Mutating a minibinder against a Streptomyces DsbA family protein

A glycine, with no side chain to cover its backbone, lay in a loop among the helices of this binding site, with an isoleucine, leucines and charged residues nearby. The target was a DsbA family protein from an unclassified Streptomyces, possibly a single domain of it. All structures and effects on binding described here were a model's predictions, presumably reasonable but never measured.

Target sequence: MNETNGTAVLDVWCDLQCPDCHRAEDDLRALAERFGAALEIRRRHFPLPGHRHALAAAQAAEEAYAQGKGDAYWTAVLARTGAVAKRGEAELLAVAREIGLDTDEVETALIDGRHLLAVDADHAEGQALGVTGTPTYLIDGERLDGGKSQAGLRERIVEIVERLLAERA

Starting binder, 75 residues: MISAEERRRRFARGIARAVLEKEGLDNEELREFAEEFFEENFYDEDGEFSYLLPFELRQELLAKLIEQIREREGR

This is the structural model for those sequences.
């Protein structure tokens, strides 16, 4: 269910090594600022096969959520996709340290794979809903493909959210 | 620094535990079975144990494990 009573839900499937997902963060920030608690933004994992470290990045992000700083970690990793591509887990742990996570626990989570099934569940759900690239948005049953162009996507999402909130008021 | 063998064992144990928890099944025999399954099957095309198996292959392996777990439980 993409909606809750009185709250609109936007799902976004992302790969943490994807530059388009990094660019999308401005839109997500603006949407969060505009709608506040009326819009729930759910970041969903879709690690692409061509990105060697995306699966590890997704698992580290899940551990960051468990430690209460998931959105900060997600944004910080996307801001340095080149460094992650070059350094892999070393860079993922450096980001964890910089934002104040328990980095030993992040490293342990990568070793024991504790978050792998959660990442795979997002991936599988995305595939079932027709996601083939990132970022891909889902709101009110409408899938919007941001991987080719971000033009107009924020405005379209605003239109949908405003309609949903007006219908449920 | 942990050895590659120890890292492999910890990964297999962690995934096995997660699968059994999701299936609502957990006992020492099933944990040992699932751990061995991952240690024996999580290898890439070069014959190396891989923590980064492609998603589709990983899903096939998980489905096989779940089927075998359910058969052992009489499901």
């Amino acid at each position: 269910m993409n909606e809750t009573n009185g709250t609109a839900v936007l799902d976004v499937w992302c790969d943490l090594q994807c530059p388009d997902c990094h660019r999308a963060e401005d839109d997500l920030r603006a949407l969060a600022e505009r709608f506040g608690a009326a819009l729930e933004i759910r970041r969903r994992h879709f690690p692409l096969p061509g990105h060697r470290h995306a699966l590890a990045a997704a698992q580290a992000a899940e551990e960051a959520y468990a430690q209460g700083k998931g959105d900060a970690y997600w944004t910080a990793v996307l801001a340095r996709t080149g460094a992650v591509a070059k350094r892999g887990e070393a860079e993922l742990l450096a980001v964890a340290r910089e934002i104040g996570l328990d980095t030993d626990e992040v490293e342990t989570a990568l070793i024991d794979g504790r978050h792998l099934l959660a990442v795979d569940a997002d991936h599988a759900e995305g595939q079932a809903l027709g996601v083939t690239g990132t970022p891909t948005y889902l709101i009110d049953g409408e899938r919007l493909d941001g991987g080719k162009s971000q033009a107009g996507l924020r405005e379209r999402i605003v239109e949908i959210v405003e309609r949903l909130l007006a219908e449920r008021a | 620094m942990i050895s590659a063998e120890e890292r492999r064992r910890r990964f297999a144990r962690g995934i096995a535990r997660a699968v059994l928890e999701k299936e609502g099944l957990d006992n020492e025999e099933l944990r040992e079975f699932a751990e061995e399954f991952f240690e024996e099957n999580f290898y890439d095309e070069d014959g190396e144990f891989s923590y980064l198996l492609p998603f589709e292959l990983r899903q096939e392996l998980l489905a096989k494990l779940i089927e075998q777990i359910r058969e052992r439980e009489g499901r």

At the start, the binder's first helix lay across that glycine, Gly113, and the target's Ile111, Leu116 and Leu117. Its third helix met the target's Leu116, Asp120, His123, Ala124 and Gln127. Each variant was made from, and compared with, the best design so far, called the current lead.

R10D left the design a far weaker predicted binder. Binder Arg10, in the first helix, had rested against target Ile111, and aspartate did too, so the contacts did not explain the loss. A negative charge may have been unwelcome near target Asp112. Arg10 stayed.

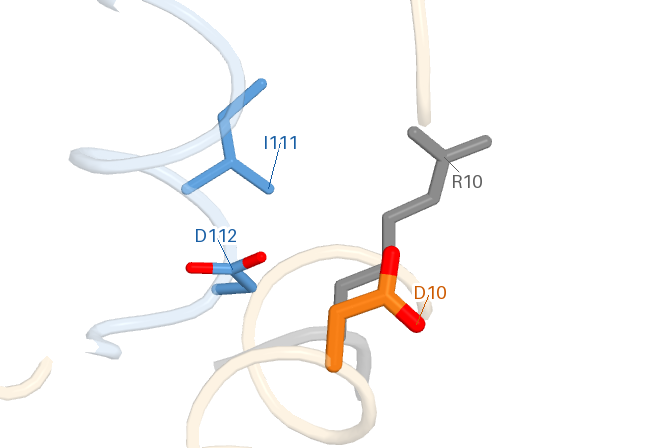
R10D is shown with target Ile111 and Asp112, the old side chain in gray, the new one in orange and target residues in blue. The close-ups each come from a single predicted structure, whose polar contacts are dashed; the description keeps to bonds found in a majority of the models.

When L52N was introduced, predicted binding improved. Binder Leu52, in a loop, had only grazed the target's Arg52, while asparagine grazed both that residue and target Leu55. Elsewhere, binder Val19 gained contact with target Leu117. A small polar side chain perhaps suited this lightly engaged loop better. This variant became the current lead.

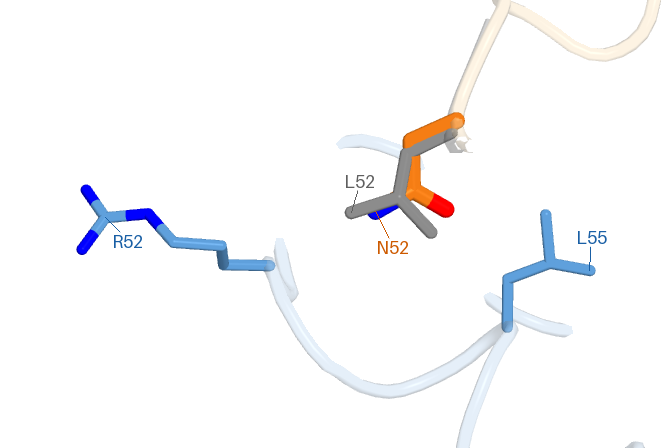
L52N is shown with target Arg52 and Leu55.

Under F11I and E56D, predicted binding was far worse. In the first helix, binder Phe11 had covered target Gly113, whereas isoleucine only brushed target Ile111 and Asp112. Binder Ile15 also lost its contact with the glycine. In the third helix, shortening Glu56 cost a hydrogen bond to target Gln127. Either mutation could have been responsible, and neither was kept.

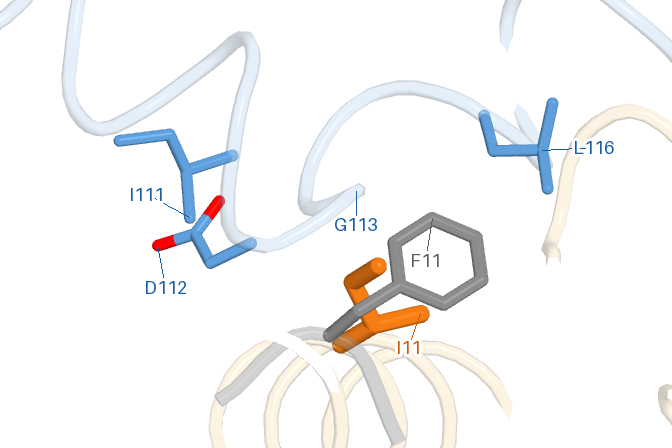
F11I is shown with target Ile111, Asp112, Gly113 and Leu116.

I15V with L62Y made a stronger predicted binder. In the first helix, Ile15 had pressed on target Gly113 and Leu116, and the smaller valine only skimmed that area. In the third helix, Tyr62 kept leucine's contact with target Leu117 and added a hydrogen bond to target Asp120. Tyrosine can serve a greasy neighbour and a polar one at once, but its share of the gain was not isolated. Both mutations entered the current lead.

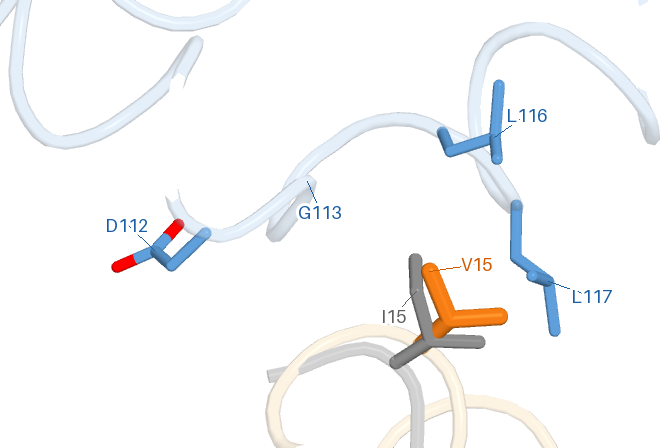
I15V is shown with target Asp112, Gly113, Leu116 and Leu117.

With F11R and K64R introduced, modelled binding weakened sharply. Binder Arg11 hydrogen-bonded to the backbone of target Ile111 and leaned on Asp112, but no longer covered Gly113. Binder position 64, in the third helix, had no steady target contact either way. Leaving the glycine seemed the likelier cause, despite added contacts from binder Phe42 and Tyr62. The pair was dropped.

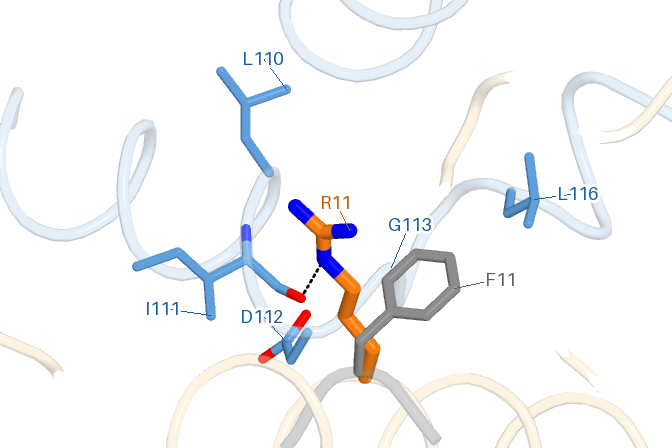
F11R is shown with target Ile111, Asp112 and Gly113.

Under F11H and A18F, computed binding was much worse. Binder His11 made only glancing contact with target Leu110, Ile111 and Gly113. Further along the first helix, Ala18 had sat against target Leu117, while the bulky phenylalanine met target Gly113 and Arg114 instead. A more polar ring at 11, crowding at 18, or both may have hurt. The current lead stood.

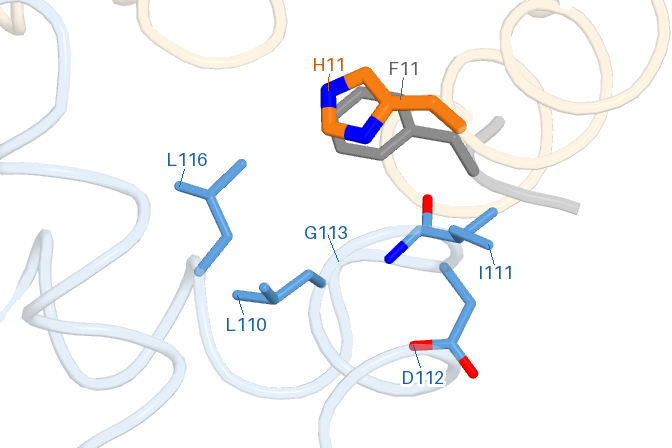
F11H is shown with target Leu110, Ile111 and Gly113.

F11Y with Y62E left a far weaker binder in the prediction. Binder Tyr11 still covered target Gly113, reached Leu116 and formed a backbone-to-backbone hydrogen bond with Ile111. Binder Glu62, however, lost contact with both target Leu117 and Asp120. Repulsion from that aspartate was plausible, though a cost from the new hydroxyl at 11 could not be excluded. Neither was retained.

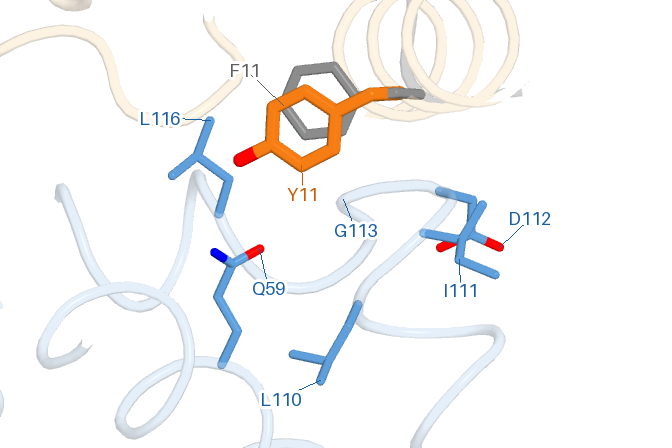
F11Y is shown with target Ile111, Gly113 and Leu116.

When F38L was introduced, predicted binding stayed about the same. Neither side chain at this second-helix position touched the target steadily. Binder Phe11 gained contact with target Leu116, and binder Val15 with target Gly113, without evident benefit. The current lead was unchanged.

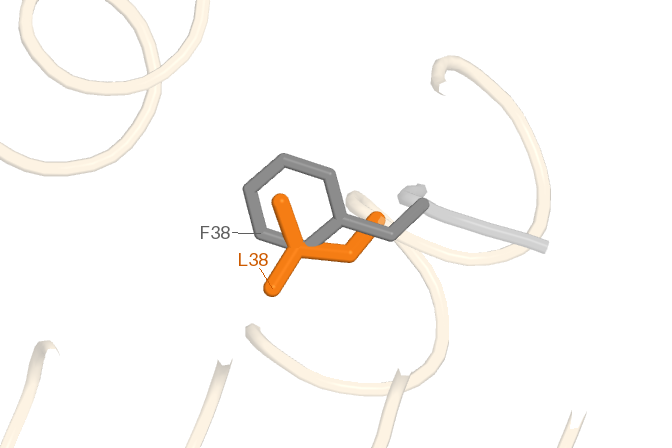
F38L is shown with no target residue near enough to draw.

Under R58E, modelled binding was far worse. Binder Arg58, in the third helix, had lain against target Leu55 and Leu116 while forming a salt bridge with Asp120. Glutamate kept the Leu116 contact but put a negative charge beside the aspartate, probably turning attraction into repulsion. New hydrogen bonds to the target backbone from binder Phe11 and Asn52 did not compensate, and Arg58 stayed.

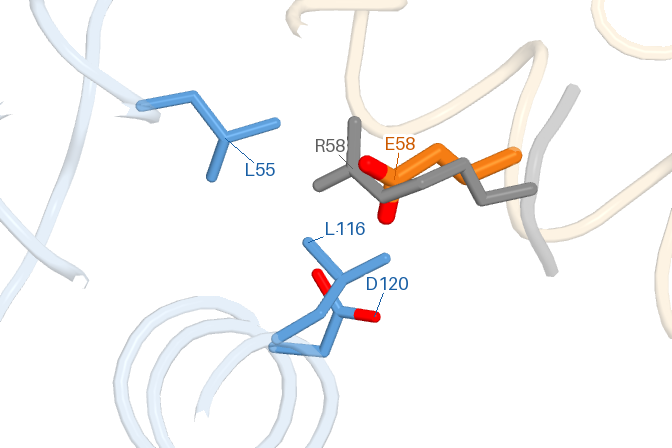
R58E is shown with target Leu55, Leu116 and Asp120.

R58E with Q59R produced a much weaker predicted binder. Binder Gln59 had hydrogen-bonded to target Asp120, and arginine there made a salt bridge to it, plus hydrogen bonds to target His123 and Gln127. Yet binder Glu58 still faced the aspartate, Tyr62 lost its hydrogen bond, and Phe55 slipped off target Ala124 and Gln127. A positive charge next door evidently could not rescue the reversal, and both were discarded.

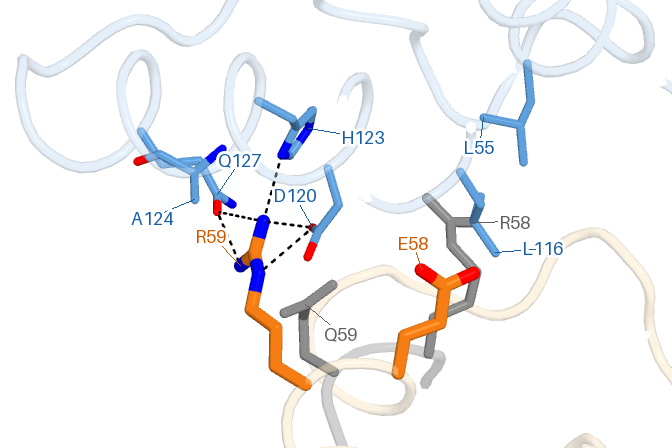
R58E and Q59R are shown with target Leu116, Asp120, His123 and Gln127.

Once F11L, A18E and K22H were introduced, all in the first helix, computed binding weakened. Binder Leu11 only brushed target Ile111, Asp112 and Gly113. Binder Glu18 and His22 both preserved contact with target Leu117, and the glutamate also reached target Arg114. Leucine may have been a poor substitute for a flat ring, but the three effects could not be separated. None was kept.

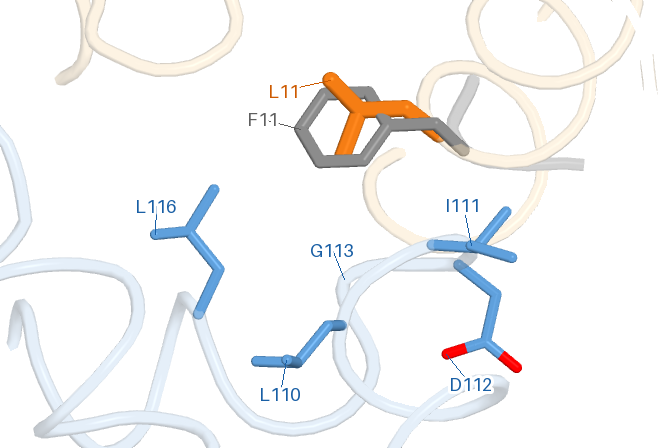
F11L is shown with target Ile111, Asp112 and Gly113.

Under F38L, S50N and L57K, predicted binding was better. These binder positions, in the second helix, a loop and the third helix, had no steady target contact before or after. Binder Phe11 and Val15 gained the same contacts as with F38L alone, which had been neutral, so contacts did not explain the improvement. All three joined the current lead.

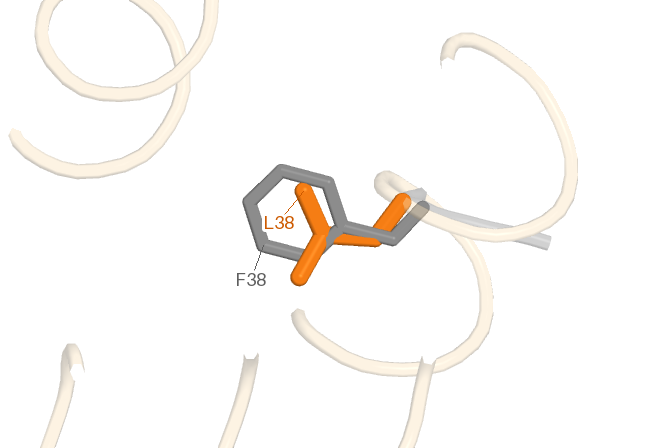
F38L is shown without target residues, none being close enough.

V19M with N52W left a weaker predicted binder. In the first helix, Met19 touched target Leu117 as valine had. Binder Asn52 by now hydrogen-bonded to the backbone of target Arg52, and tryptophan traded that bond for contact with target Leu55 and Ala56. The trade may have been poor, or methionine may have fitted less well. Both were set aside.

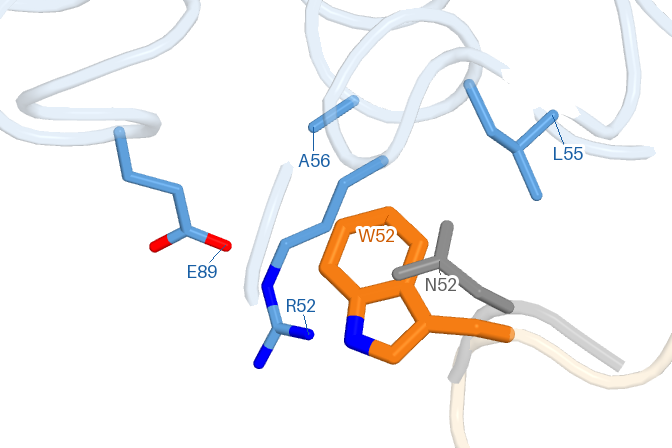
N52W is shown with target Arg52, Leu55, Ala56 and Glu89.

When Y62M was introduced, modelled binding hardly changed. Binder Met62 held on to target Leu117 but lost the hydrogen bond to Asp120, while binder Val15 gained a backbone hydrogen bond with target Asp112. This suggested that tyrosine's hydrogen bond was dispensable as long as hydrophobic contact remained. The current lead kept Tyr62.

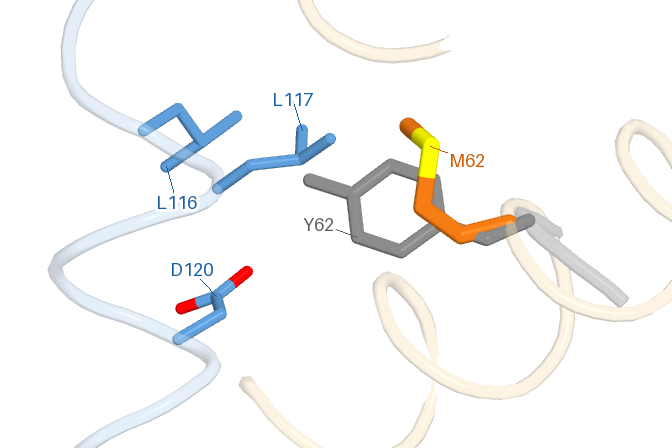
Y62M is shown with target Leu116, Leu117 and Asp120.

Under R58M, computed binding was far worse. Binder Met58 still touched target Leu116 but lost Leu55 and the salt bridge to Asp120, and binder Glu56 lost its hydrogen bond to target Gln127. Since methionine is uncharged, repulsion alone could not account for the losses at this position. Arginine's reach and positive charge appeared valuable in themselves, and it stayed.

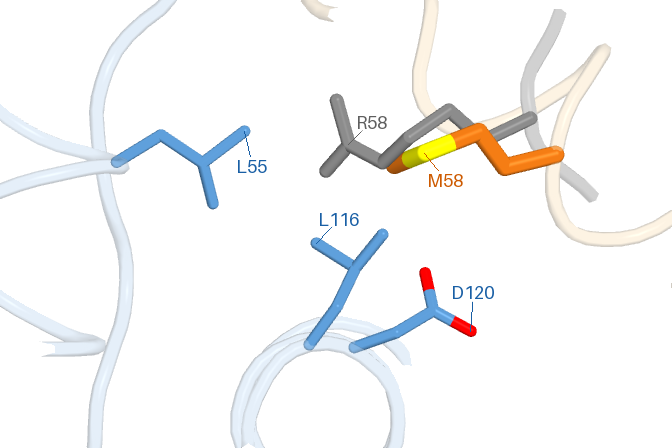
R58M is shown with target Leu55, Leu116 and Asp120.

Q59M with R75V gave a stronger predicted binder. Binder Gln59 by then only grazed target Asp120, and methionine lightly touched both Asp120 and Ala124. Position 75, at the binder's end, made no steady target contact either way. Binder Lys22 gained contact with target Leu117, while binder Arg7 lost its salt bridge to target Glu89. These shifts offered no clear explanation for the gain. Both mutations were carried forward.

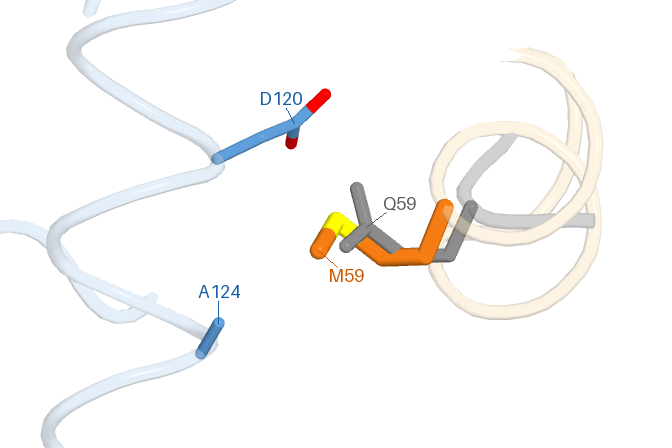
Q59M is shown with target Asp120 and Ala124.

That variant was the best overall, carrying I15V, F38L, S50N, L52N, L57K, Q59M, L62Y and R75V. It was predicted to bind far better than the starting design, and its interface was modelled with confidence.

Final binder: MISAEERRRRFARGVARAVLEKEGLDNEELREFAEEFLEENFYDEDGEFNYNLPFEKRMELYAKLIEQIREREGV

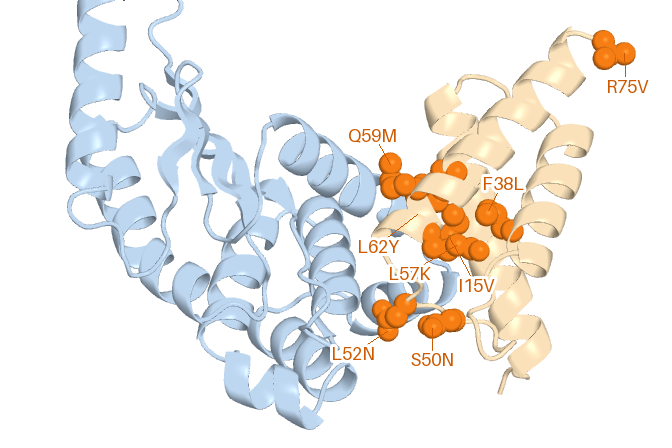
The final complex is shown with the target in pale blue, the binder in pale orange and side chains that differ from the start as orange spheres.

The predictions most clearly favored arginine at binder position 58, paired with target Asp120 and lying against Leu55 and Leu116. They also favored phenylalanine at binder position 11, over target Gly113 and Leu116, plausibly because a flat ring can settle close to a glycine. Every variant replacing it fared worse, although each carried other mutations too.

Around these, the favored design placed Arg7 and Arg10 against target Ile111, Val15 against target Gly113, and Phe55 across target Asp120, His123 and Ala124. Binder Ala18, Val19, Lys22 and Tyr62 surrounded target Leu117, with methionine serving about as well at 62, and asparagine was preferred to leucine at binder position 52. The predictions argued against an acidic side chain at binder position 10 or 58, and less certainly at 62, and against giving up the Arg58 salt bridge or the ring over the glycine in return for extra contacts elsewhere.